Mutating a minibinder against a HEPN domain protein

The target was a HEPN domain-containing protein from the TACK group, possibly just one domain of it: MSFPERIYTVKEVEKARELIQSGYRHRLTIKGTKVFKQKVRQALKLVKTAGYYDFLRTYIHNIIEIDGLTQLREADAAIWANKYAVKNPVDAASLFIQKAHHMKEYIEGKLYFGGEAEARSVKKRIEFLEKLKEKSRNKKVKEECERLLKSWSESILL

The starting binder was a 94-residue minibinder: MSMSVEEMAEKAEEVIEEIEKVPAKHFGKHDEDIDRILSQLLGVLATGKIDKKDRRDARKAKKALRKIIPKIKDPELRALLRIVEELLEEAENR

The predicted pose of the binder on its target:
């Protein structure tokens, strides 16, 4: 039984939901330049350290380099990211978790955009950063988590 | 003079499509904040009516956008973000 190639129609979304509920996990792939792939792989190691890799690959099939605004493409279960978004691997890892949460809410049929949806996804991003800080044995990673957590706690937008 | 919420949503989708065509370098460090502001605009316009919570969300997004726009050097992106600001202001005033 294969996962839908496009996740756009109501039936396609329902099929994706059923598969995820039965334990489906994507084979997460990275598409882009060599440098982009290297940065994403560094971020994925951090996702694994925090114990979020299965969560990420449940909802995200591809992480794809683009020359444009970093965004989630729900119909493709894909994160489109520019090279600047992956420059800092800790920040990139937290971004991927936030986008995976958006994708989760899309699959569940929730309103996945707007102020409340953004607040829920940011909460997930903060939880990830807290867990990464706790689990990492790397002082610089811990320090970067602290910096990002402070930045998010001071944000008035979300 | 006055756009319907449906017309505002159509305009929002059009301007977002144009923003998505802008090369990455022009967003700078504001990439994620801009994406979040666009999400909030769509959320405010999603139901066809703008309630008190929507007006509050629009006001917050507008304030954040006003801080970002002066830092954007690309004139095309600035013009597109001004349209977003106008839609957020219109929503806030409903």
């Amino acid at each position: 039984m294969s996962f839908p190639e496009r996740i756009y129609t109501v039936k396609e979304v329902e099929k994706a939901r059923e598969l995820i509920q039965s334990g489906y996990r994507h084979r997460l792939t990275i598409k882009g330049t060599k440098v982009f792939k290297q940065k994403v792989r560094q971020a994925l190691k951090l996702v694994k350290t925090a114990g979020y890799y299965d969560f990420l690959r449940t909802y995200i099939h591809n992480i794809i380099e683009i020359d444009g605004l970093t965004q989630l493409r729900e119909a493709d279960a894909a994160i489109w990211a520019n090279k600047y978004a992956v420059k800092n691997p800790v920040d990139a890892a937290s971004l991927f978790i936030q986008k995976a949460h958006h994708m989760k809410e899309y699959i569940e049929g929730k309103l996945y955009f707007g102020g409340e949806a953004e607040a829920r996804s940011v909460k997930k991003r903060i939880e990830f950063l807290e867990k990464l800080k706790e689990k990492s044995r790397n002082k610089k990673v811990k320090e970067e988590c602290e910096r990002l957590l402070k930045s998010w706690s001071e944000s008035i937008l979300l | 003079m006055s756009m319907s919420v449906e017309e505002m949503a159509e305009k929002a989708e059009e301007v977002i499509e144009e923003i998505e065509k802008v090369p990455a370098k022009h967003f700078g460090k504001h990439d994620e904040d801009i994406d979040r502001i666009l999400s909030q605009l769509l959320g405010v316009l999603a139901t066809g009516k703008i309630d008190k919570k929507d007006r509050r969300d629009a006001r917050k997004a507008k304030k954040a956008l006003r801080k970002i726009i002066p830092k954007i050097k690309d004139p095309e992106l600035r013009a597109l973000l001004r349209i977003v600001e106008e839609l957020l202001e219109e929503a806030e005033n409903r």

The site included two target loops, D67 to T70 and L111 to G114, charged helical residues such as K99, E118 and R125, and the C-terminal region around W152 and L157. The binder met it mainly with helix 2 and the preceding loop. All structures and outcomes here are model predictions, with no experimental test behind them. Below, target residues are always marked as such, and all others belong to the binder.

1. The first step was A24G/E32D/D35F. A24 sat against target D67, G68, N82 and Y84, E32 touched target L95 and paired with target R125, and D35 paired with target K99. The combination was expected to weaken binding. G24 kept only its backbone hydrogen bond, D32 lost target L95, and F35 traded a salt bridge for contact with target Q71. Any of these losses could have mattered.

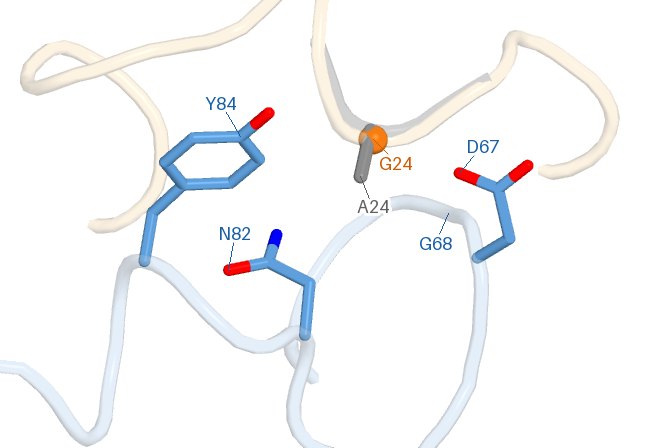
A24G beside target D67, G68, N82 and Y84, with the old side chain gray, the new one orange and target residues blue. These views use one predicted model apiece and draw its polar contacts as dashes; the discussion ignores those that don't recur across predictions.

2. A24I/E32Q/I37L changed the same alanine and glutamate, plus I37, which rested on target L157. The modelled association seemed to deteriorate sharply. I24 added target L69 and L37 kept its contact, but Q32 exchanged the salt bridge for a hydrogen bond to target D91. D31 also lost its hydrogen bonds to target T70, perhaps because extra bulk at position 24 shifted the fit.

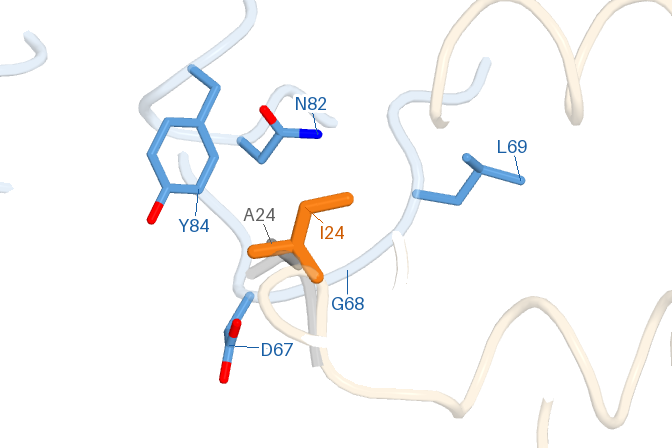
A24I among target D67, G68, L69, N82 and Y84.

3. R36Q/L38M replaced an arginine lying against target E118 and W152 and a leucine that grazed target L69. Predicted binding got much worse, and the binder could not be placed reliably. Losing the arginine's packing may have outweighed any relief from repulsion by the nearby target R125.

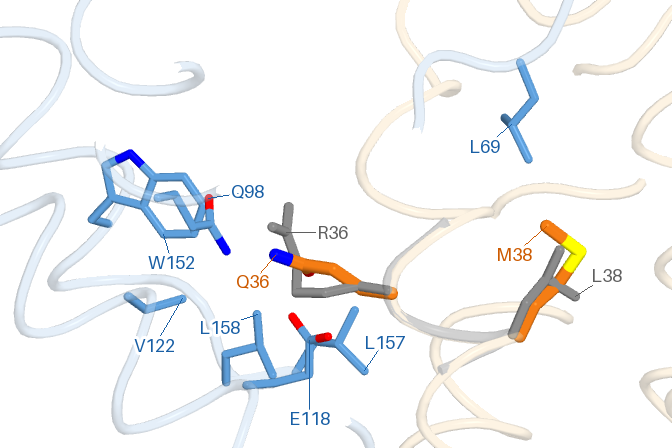
R36Q/L38M overlaid on the earlier pose, near target L69, E118, W152 and L157.

4. D31E/K53R preserved both charges. D31 hydrogen-bonded to target T70 and N82, while K53, in helix 3, touched target E116. For computed binding, the pair was very harmful. No trustworthy complex emerged, so it is only a guess that glutamate was too long for the space beside target T70.

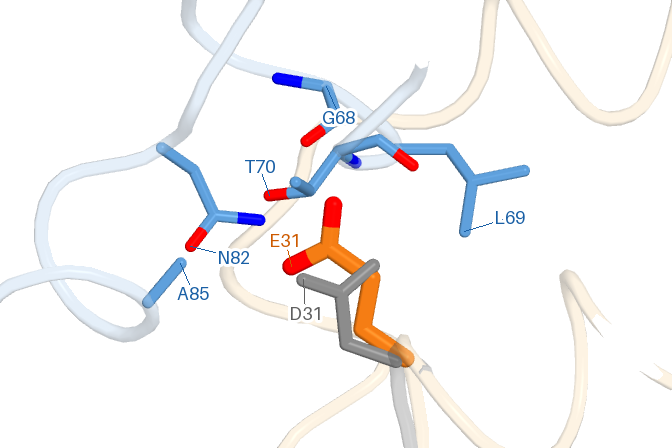
D31E overlaid on the earlier pose, near target L69, T70 and N82.

5. E32D/Q40M/K71E shortened the partner of target R125, replaced a glutamine skimming target G114, G115 and L157, and reversed a charge with no steady target contact. The model suggested far lower affinity and left the binding geometry uncertain. E32D had now appeared in two setbacks, though never alone.

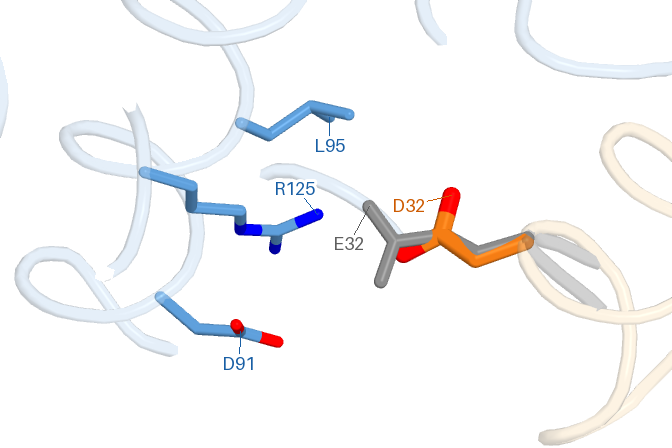
E32D overlaid on the earlier pose, with target D91, L95 and R125.

6. A24Y/D33E/S39T altered the alanine beside target Y84, an aspartate just reaching target L157, and a serine hydrogen-bonded to target G114 and E118. The variant was predicted to be strongly affinity-lowering. Its placement was unreliable, but a large ring at 24 or a branch at 39 could have crowded a close approach to the target backbone.

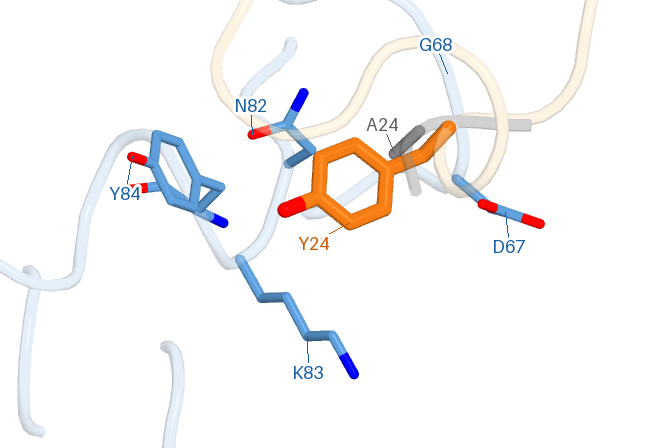
A24Y with target D67, G68, N82, K83 and Y84.

7. E20N/L42Q changed a helix 1 glutamate at the fringe of target Q71 and R73, and a leucine resting on target F113. It was expected to weaken binding. N20 gained a hydrogen bond to target Q71 and Q42 still met target F113, but S39 lost one hydrogen bond to target G114 and its packing against target E118. A polar amide probably suited the aromatic ring less well than leucine.

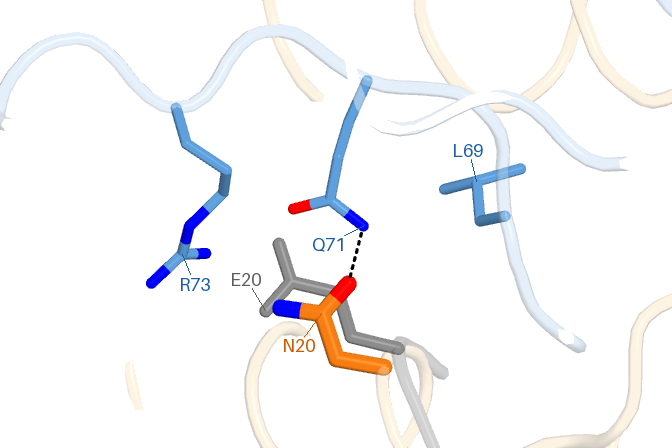
E20N near target L69, Q71 and R73.

8. D31R/R36N replaced the aspartate bonded to target T70 and N82 and the arginine against target E118 and W152. The association seemed to deteriorate badly in the model, leaving no dependable contacts to inspect. Crowding at 31 and lost packing at 36 were both plausible, in line with steps 4 and 3.

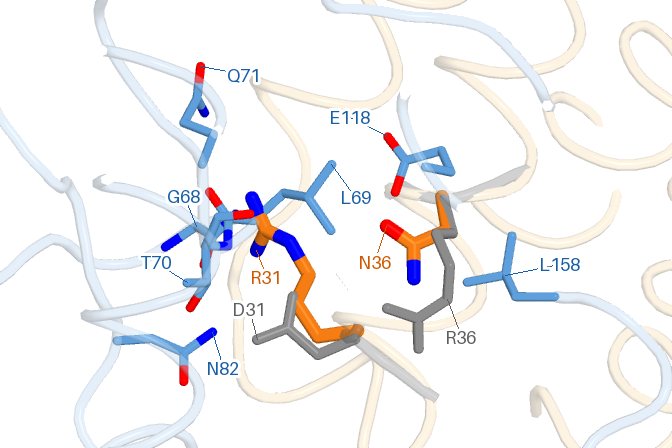
D31R/R36N overlaid on the earlier pose, near target T70, N82 and E118.

9. R36E/S39M changed two neighbours of target E118, the serine also bonding to target G114. Here, predicted binding got far worse, with no clear docking arrangement. Glutamate may have been repelled by target E118, and methionine could not supply serine's hydroxyl.

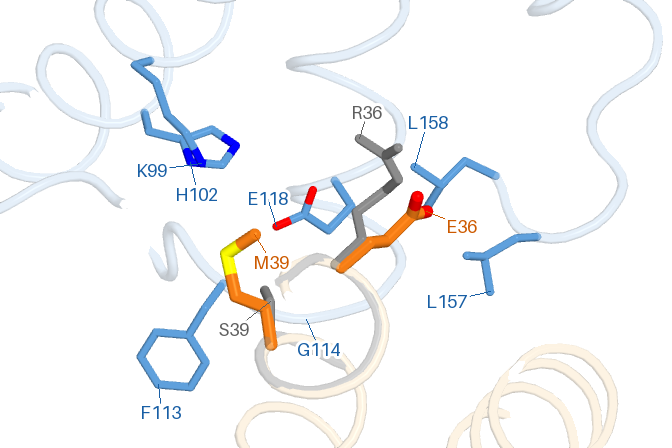
R36E/S39M overlaid on the earlier pose, near target K99, F113, G114 and E118.

10. P23R/F27M/G43S came next. F27 leaned on target L69, P23 brushed target D67 and G68, and G43 brushed target F113 and G114. The set was computed to be very harmful to binding, so the starting sequence remained the best design so far. Without a reliable structure the cause stayed open, although replacing proline or glycine can alter backbone preferences.

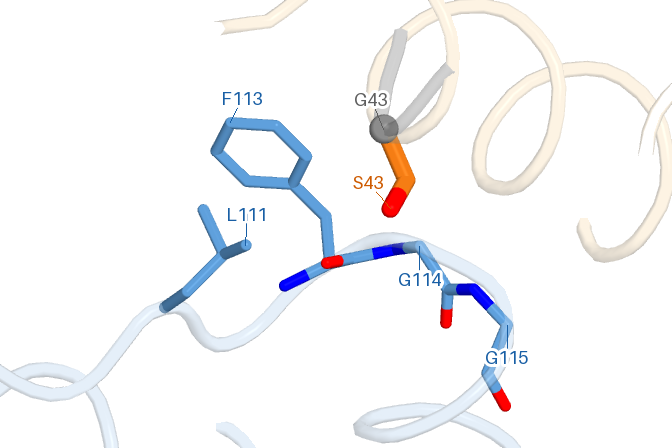
G43S overlaid on the earlier pose, with target L111, F113, G114 and G115.

11. E20K/F27I/D33N revisited the glutamate near target Q71 and R73, the phenylalanine on target L69, and the aspartate near target L157. The model suggested higher affinity, and all three mutations were carried forward. K20 lay against target Q71, I27 and now I34 both touched target L69, and N33 had no steady contact. R36 gained a salt bridge to target E118 as S39 let go of that residue. Better packing around target L69 may have helped, but no mutation was isolated. Simple charge matching did not explain K20, which sat near the positive target R73.

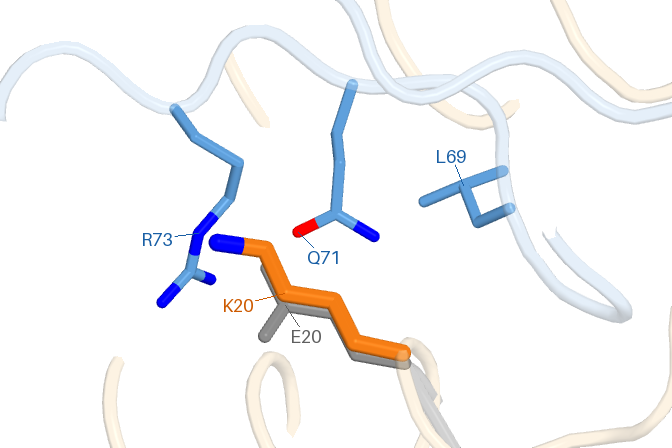
E20K near target L69, Q71 and R73.

12. K20R/I34V/R36H was made on this new background, where K20 touched target Q71, I34 touched target L69, and R36 met target E118, W152 and L157. The variant was predicted to be roughly affinity-preserving and was not kept. R20 and V34 both reached target L69, while H36 hydrogen-bonded to target E118 and the backbone of target L157. Arginine thus seemed replaceable at 36 by a residue that still packed and donated hydrogen bonds.

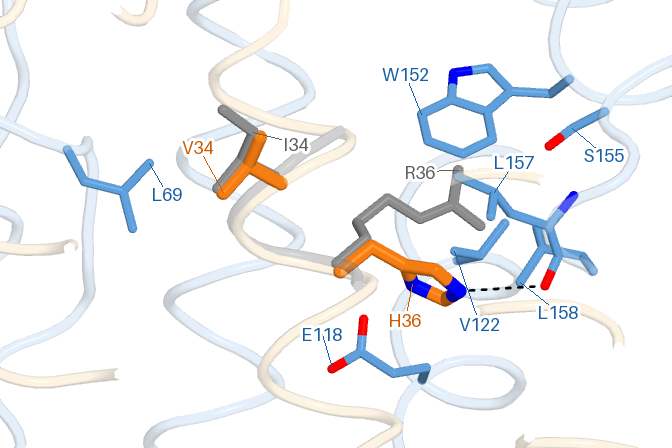
I34V/R36H with target L69, E118, W152 and L157.

13. K20R/D31A/Q40F changed the lysine on target Q71, the aspartate bonded to target T70 and N82, and a glutamine that now touched target G114 and bonded to the backbone of target G115. It was expected to leave binding about as it was, and was not adopted. R20 kept the lysine's contacts, A31 lost the hydrogen bonds, and F40 lay against target G115, E118 and L157. Either those bonds were dispensable or gains elsewhere offset them. The earlier trouble with glutamate and arginine at 31 may therefore have reflected size.

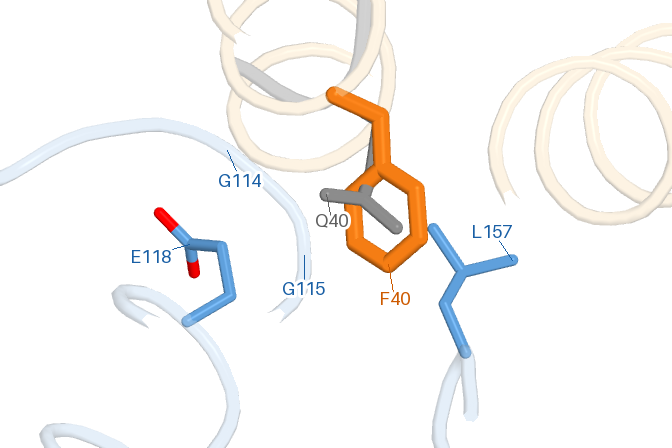
Q40F with target G114, G115, E118 and L157.

14. K25E/I34L altered a lysine by now only grazing target D67 and Y84, and the isoleucine on target L69. The modelled association seemed to hold, and the best design so far stayed unchanged. E25 remained peripheral and L34 made no steady contact, suggesting that neither the charge at 25 nor the contact from 34 was critical.

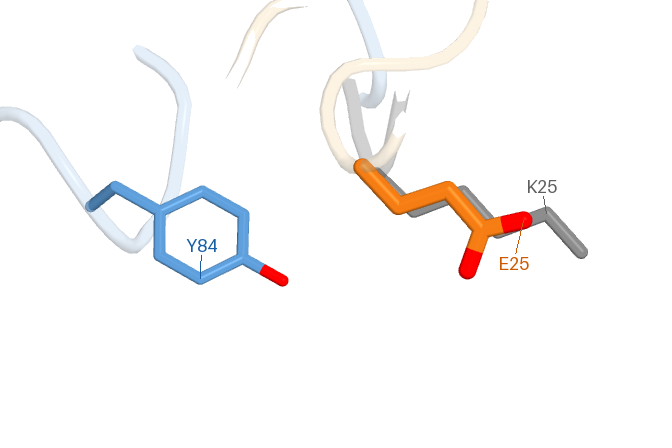
K25E beside target Y84.

15. V22Q/Q40M replaced a loop valine lightly touching target D67, G68 and L69, and the glutamine against target G114 and G115. Predicted binding got better, and both mutations were kept. Neither new side chain made much contact, so their own interactions did not explain the gain. K20, however, formed a backbone hydrogen bond with target L69 and S39 regained target E118, hinting at a subtle reseating. Q40M had also been in step 5, so that setback probably owed more to its companions or background.

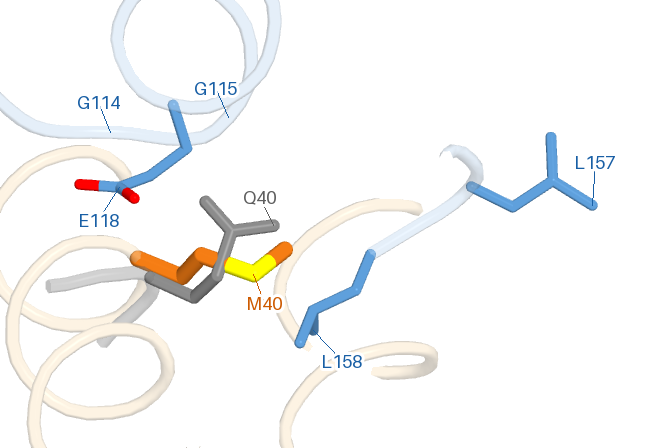
Q40M with target G114, G115, E118, L157 and L158.

The best design overall carried E20K/V22Q/F27I/D33N/Q40M, had a confidently modelled interface, and was predicted to bind better than the start: MSMSVEEMAEKAEEVIEEIKKQPAKHIGKHDENIDRILSMLLGVLATGKIDKKDRRDARKAKKALRKIIPKIKDPELRALLRIVEELLEEAENR

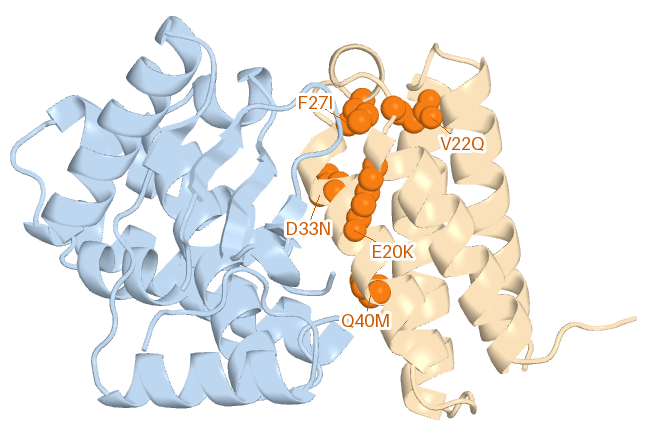
The final complex, with the target pale blue, the binder pale orange and the side chains that differ from the start as orange spheres.

Taken together, the predictions favored a binder that fitted closely against both target loops. On one side, that meant alanine at 24, a compact residue at 31 (aspartate bonded to target T70 and N82), and a hydrophobic side chain such as I27 on target L69, with K20 alongside. On the other, it meant serine at 39 for target G114, and nonpolar L42 and A46 on target F113.

Between the loops, the favored design kept acidic E32 and D35 opposite target R125 and K99, and arginine at 36 against target E118 and W152, with histidine tolerated. Helix 3 added a salt bridge from K53 to target E116 and a hydrogen bond from K60 to the backbone of target L157. Positions 25, 34 and 40 appeared more forgiving.

The predictions disfavored variants with glycine or bulk at 24, longer residues at 31, aspartate or glutamine at 32, an amide or acid at 36, larger residues at 39, or glutamine at 42. Since every step combined mutations, each of these preferences remains an inference.